Nanobody interface review: 5-carboxymethyl-2-hydroxymuconate isomerase

The target is 5-carboxymethyl-2-hydroxymuconate isomerase from Alphaproteobacteria.

Target sequence: MPNVTIYAPESLLAQPDETYETFLGTCNALCVDLIRAEPDKVHVIFVATGRHAIGRPGYIEVKLRAGGHRTRELMGEFMDKLDAAFRTAFGADVRIRCFAYEGEHIFARN

Starting nanobody, numbered sequentially along the chain: QVQLVESGGGLVQAGGSLRLSCAASGYIKKLHYMGWFRQAPGKEREGVAAMIDKDDIELYADSVKGRFTISRDKGKNTVYLQMDSLKPEDTATYYCAATKDFYFGRSFDQWGQGTQVTVSS

Folding the sequences together gives this model.
């Protein structure tokens, strides 16, 4: 963790490789340098959605380990900057949800 | 190979200001992620500020928020650190840093030689 999953319609995801390279770099920089993730624990993927949906065109779900440094204020800053990065890359509205889990509730295999 | 060259360090009294600059040479590709670190004697090197170029995203250590401002020259691999309201605890060697390979999760892997900032009381 963090595991970052970006849901968006295929039409919105039809972007040049350079756009993806920049956005993925920004996601990683926010994870490592803002919320203090270990670099080798960051995972970012895109999932194409169908054309029929309710709500904003994009949805970003972040699952991460809770920590004392990951306060409401810091996570707010993280989500604001991730929103800005998504708008720059895809030109669309996005909903963001971060779910922080206590370590005893995380079972992981790499 | 990238060479990062810092300039603008010096001696200044508490409450004063300094502006650091860092220019990359020998590398024509855009450096999308550049920043500043500092190290005081006997302390670990710490991040001060960083900038993601494409998005104009600025990241700051809590200790410098509101006093330091990172900026860049558009179209160049040059980054600046404006340091206002300097305190004696800001005394350190300041290092410019960059990432050559932004999009595969790489940390800062390019480093300058450092410039000394000394803040006297």

Every structure and binding outcome here comes from computation, and none from experiment.

The first candidate is F102S, in the binder's CDR3, where the phenylalanine rests against T22, G25 and T26 on a target helix. It scores below the starting design, which remains the working design. No reliable bound structure emerges. Glycine has no side chain, so target G25 probably leaves a flat patch that a ring can cover and a small, polar serine cannot.

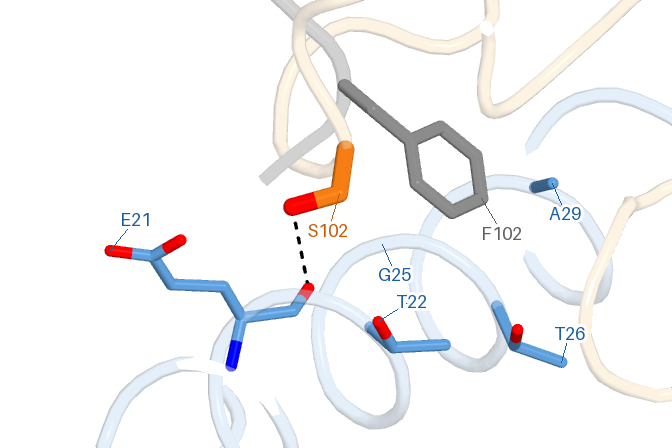
F102S near target T22, G25 and T26, with the old side chain gray, the new one orange and target residues blue. The close-ups each come from a single predicted structure, whose polar contacts are dashed; the description keeps to bonds found in a majority of the models.

Y33R+K54L+S107E alters all three binder loops. In CDR1, Y33 lies against target A29 and D33 and hydrogen-bonds to D33. In CDR2, K54 touches target T22 and T88, while S107 in CDR3 has no lasting contact. The combination is predicted to be very damaging, and its placement on the target is uncertain. Arginine could pair with an aspartate in principle, but may not replace the ring's packing. The cost cannot be assigned to any one swap.

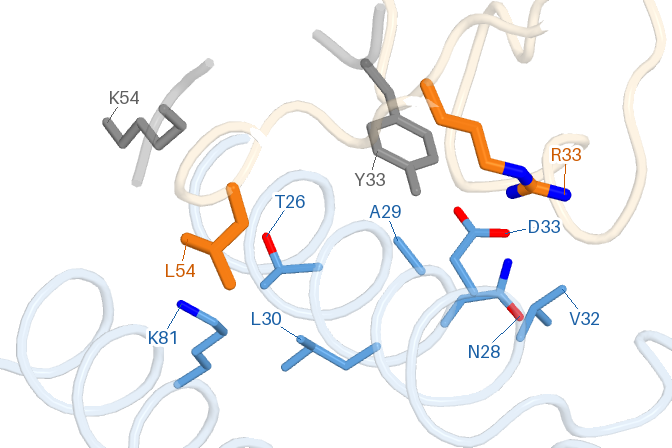
Y33R and K54L, with target T26, A29, D33 and K81.

F102N puts an amide in place of the ring that covers target T22, G25 and T26. This candidate is predicted to bind much worse than the working design, with no dependable binding geometry. As with serine, a smaller polar group probably gives up useful nonpolar surface.

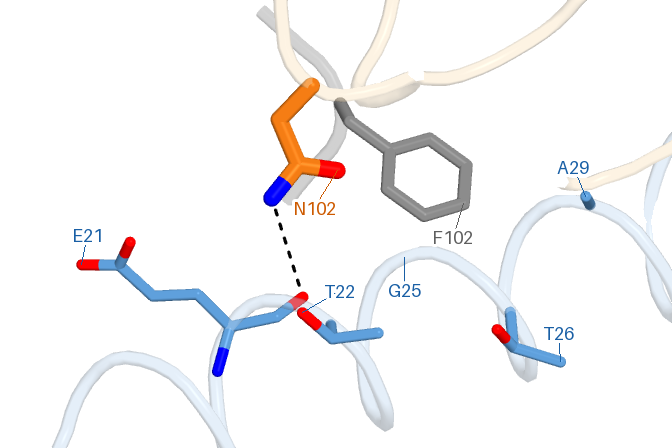
F102N beside target T22, G25 and T26.

I57T changes a CDR2 isoleucine that leans on target K81. It scores far below the working design and yields no trustworthy complex. Threonine keeps the branched shape but is shorter and carries a hydroxyl, so the likely loss is nonpolar contact with the lysine's hydrocarbon stem.

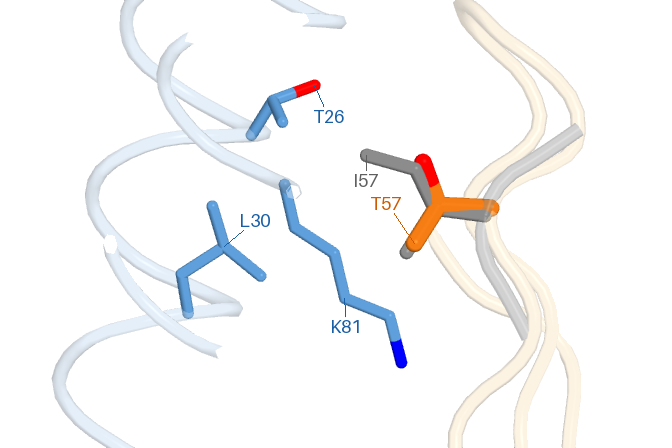
I57T overlaid on the working design's pose, near target T26, L30 and K81.

Nearby in CDR2, L59P replaces a leucine that also touches target K81. The swap is predicted to be severely damaging, and the binder's position is unresolved. Proline removes the leucine's reach and constrains the backbone, which could disturb the neighboring hydrogen bond from the backbone of binder E58 to target K81.

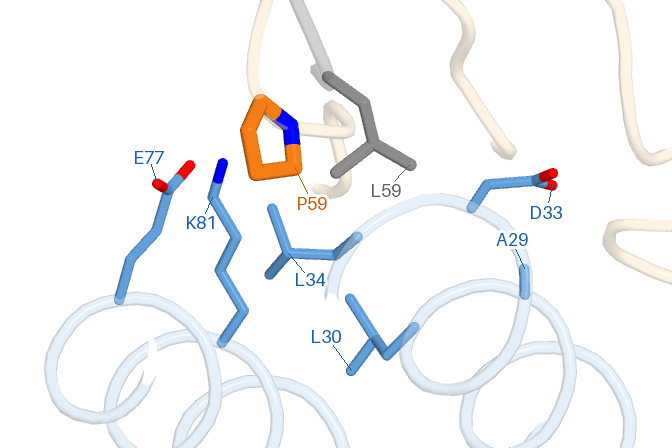
L59P overlaid on the working design's pose, near target D33, L34 and K81.

D55Y replaces a CDR2 aspartate that hydrogen-bonds to target T26 and touches A85 and T88. It is predicted to bind better and becomes the working design. The tyrosine packs against target T22, F23, T26, A85, T88 and A89, bridging two helices. This largely nonpolar surface probably suits a ring more than a charged carboxylate, even at the price of the old hydrogen bond. Elsewhere, binder L59 gains target L34, while binder I52 loses target A29 and binder K54 loses target T88.

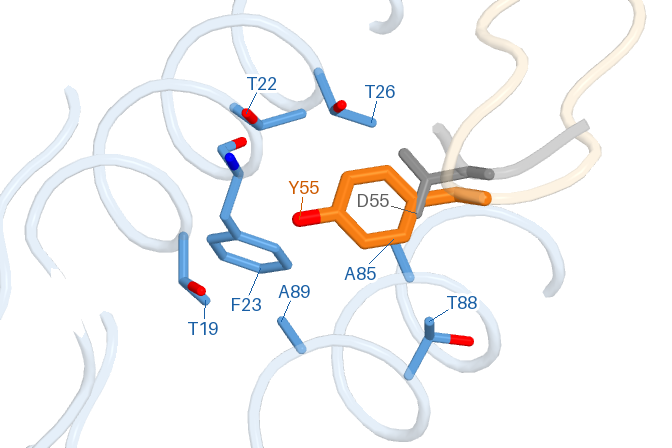
D55Y among target T22, F23, T26, A85, T88 and A89.

I52L moves the branch point of a CDR2 side chain that now touches target T26. The candidate scores below the working design. The leucine reaches both T26 and A29, but binder L59 loses target L34 and binder F102 loses target T26. The changed shape seems to gain local contact at the expense of the fit on either side.

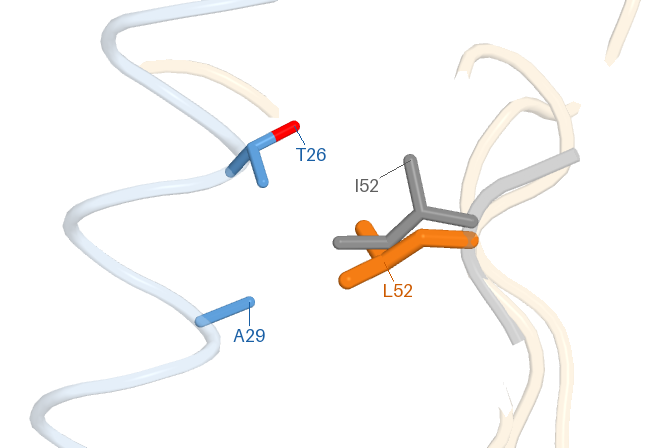
I52L next to target T26 and A29.

I57M substitutes a flexible, unbranched chain for the isoleucine against target K81. It is predicted to bind far worse. Methionine keeps K81 and adds target T26, yet binder Y55 loses target F23 and A89, and binder L59 loses target L34. Nonpolar character is apparently not enough here, since the longer chain may unseat the neighboring ring.

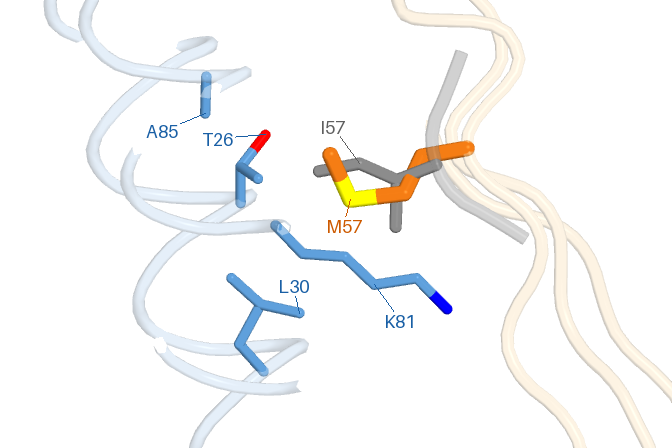
I57M with target T26, L30, K81 and A85.

I57K places a positive charge at the same contact with target K81. It scores well below the working design, and no convincing docked arrangement is found. Repulsion between the lysines is plausible, but the results with neutral threonine and methionine suggest that losing isoleucine's compact, nonpolar shape is already costly.

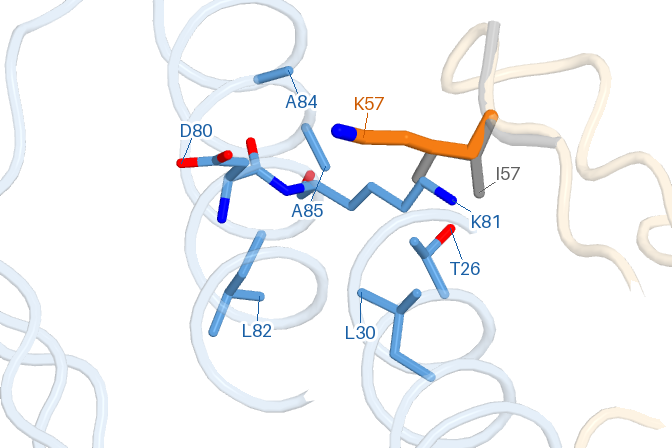
I57K overlaid on the working design's pose, near target L30, K81 and A85.

F104R changes a CDR3 phenylalanine that makes no sustained contact with the target. The swap is predicted to be advantageous and joins Y55 in the working design. The arginine makes no sustained contact either, so the interface contacts do not explain the gain. An indirect effect on the loop is possible.

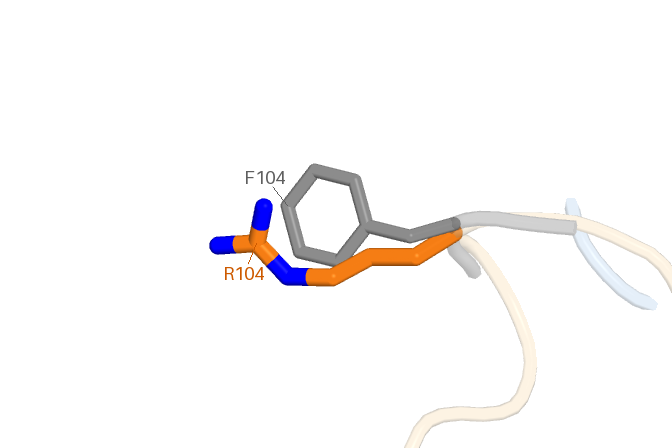
F104R, with no target residue close enough to be drawn.

L59N+F102W+R106K comes next. Binder L59 touches target L34, binder F102 now covers target T22, G25, T26 and A29, and R106 in CDR3 only grazes target N28. The candidate is predicted to bind much worse, with no reliable placement. Asparagine may be too polar beside a leucine, and tryptophan may be too large for the helix face, but neither is tested alone.

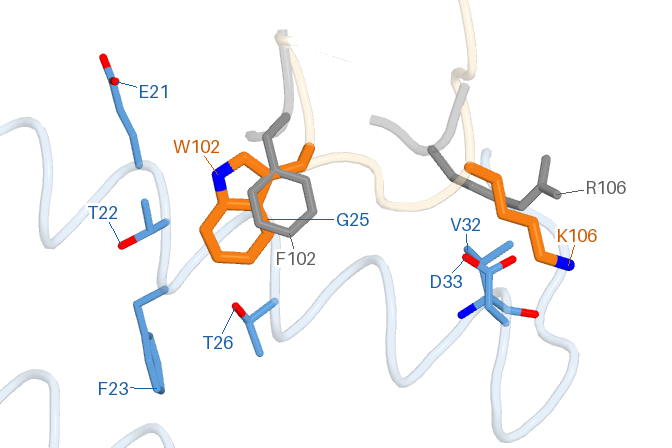
F102W and R106K overlaid on the working design's pose, with target T22, G25, T26 and D33.

In K54R+Y55F+R106T, binder K54 starts out against target T22, and binder R106 brushes target N28. Binder Y55 sits between the helices and at this stage also hydrogen-bonds to target T22. The candidate scores above the working design, and all three swaps carry forward. R54 keeps T22 and adds a hydrogen bond to target T19. F55 retains all of the tyrosine's packing without its hydrogen bond, and T106 still just brushes N28. The ring appears to matter more than the hydroxyl, and arginine's reach may help, although no swap can be credited separately.

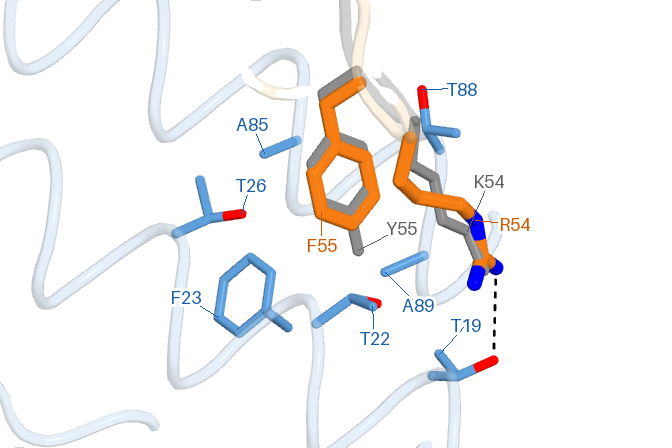
Y55F and K54R, with target T19, T22, F23, T26, A85, T88 and A89.

I52V+I57D+T106W alters the binder isoleucines touching target T26 and K81, respectively, and the threonine at the edge of target N28. It is predicted to be highly damaging, and the bound geometry is uncertain. Aspartate might be expected to pair with K81, but it sacrifices nonpolar packing, which would fit the earlier losses at position 57. The other swaps may contribute too.

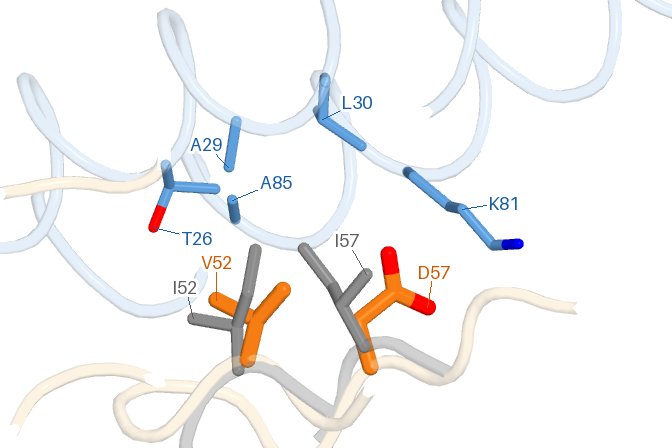
I57D and I52V overlaid on the working design's pose, near target T26, L30 and K81.

F55D+F102R+F108L replaces the binder ring between the helices, the ring over target G25, and a CDR3 phenylalanine that skims target D33. This candidate falls far below the working design in score and has no credible binding mode. Putting charges in place of both main packing rings is the likely cause. The starting design does form a modelled interface with D55, so that swap alone may not explain the result.

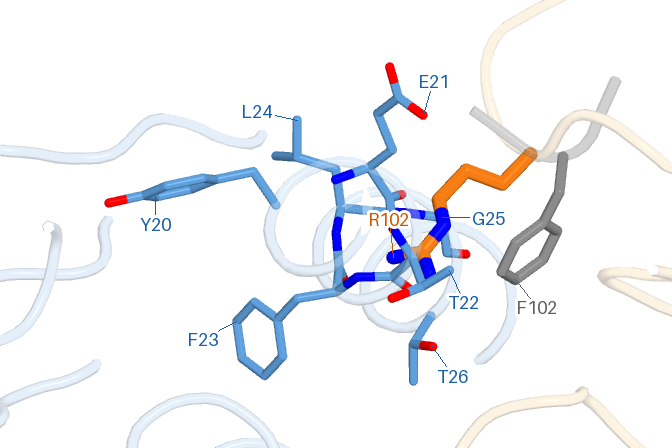
F102R overlaid on the working design's pose, beside target E21, T22, G25 and T26.

I52V+I57V+Y103I shortens the binder isoleucines on target T26 and K81 and replaces a CDR3 tyrosine resting on target E21. It is predicted to bind worse. V52 scarcely reaches T26, V57 packs against T26 instead of K81, and I103 keeps E21. Binder H32 gains target E18 and binder L59 gains target D33. The smaller side chains may let the binder settle into a less favorable position, though their separate effects are unknown.

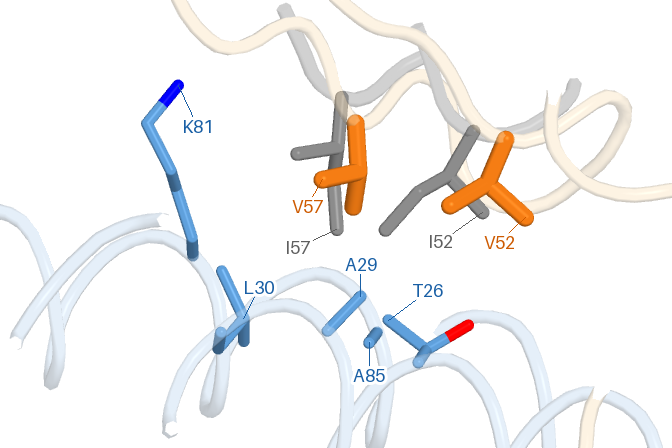
I57V and I52V near target T26, A29, L30 and K81.

R54H+F55T+I57V changes three CDR2 residues: R54, which bonds to target T19 and touches T22; F55, which spans the helices; and I57, which leans on target K81. The candidate scores far below the working design. Only glancing contacts remain at these positions, from H54 to target T88, from T55 to target T22 and T26, and from V57 to target T26 and L30. Binder L59 gains target D33, but binder H32 loses target T22 and binder F102 loses target T26 and A29. Shrinking these side chains together probably leaves the center of the interface underfilled.

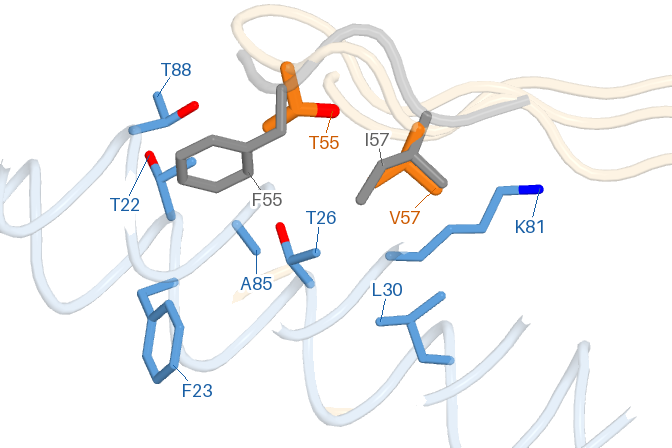
F55T and I57V with target T22, T26, L30, K81 and T88.

The best design overall carries K54R+D55F+F104R+R106T. It is predicted to bind far better than the starting nanobody, and its interface is modelled with confidence.

Final sequence: QVQLVESGGGLVQAGGSLRLSCAASGYIKKLHYMGWFRQAPGKEREGVAAMIDRFDIELYADSVKGRFTISRDKGKNTVYLQMDSLKPEDTATYYCAATKDFYRGTSFDQWGQGTQVTVSS

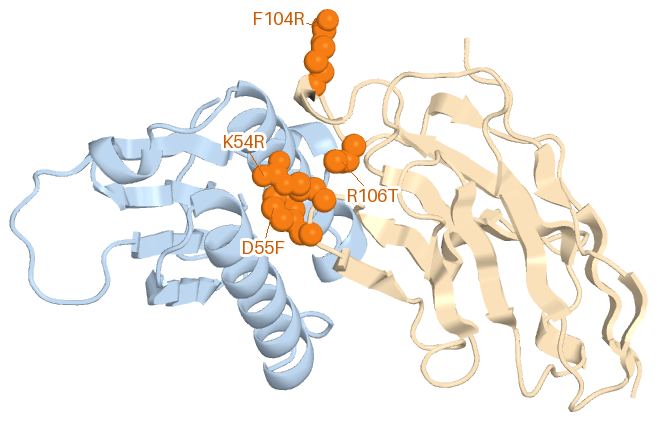
The final complex, with the target pale blue, the binder pale orange and side chains that differ from the start as orange spheres.

The predictions favor a binder that covers this target's helices with well-fitted nonpolar side chains. Binder position 55 wants an aromatic ring, phenylalanine or tyrosine, against target T22, F23, T26, A85, T88 and A89. Position 102 does best with phenylalanine over target G25 and its neighbors. Isoleucine is preferred at 52, against target T26, and especially at 57, against target K81. Leucine at 59 is worth keeping beside target L34 and K81.

Around that core, the favored design has hydrogen bonds from binder R54 to target T19, from binder Y33 to target D33, and from the binder E58 backbone to target K81. Framework K65 forms a salt bridge with target E77, while binder H32 and Y103 touch target T22 and E21, respectively. None of these is tested by a single swap. Arginine is favored at binder position 104 for reasons the contacts do not reveal. The predictions argue against small polar or charged residues at binder positions 55, 57 and 102, against proline at 59, and against treating similar nonpolar side chains as interchangeable at 52 and 57.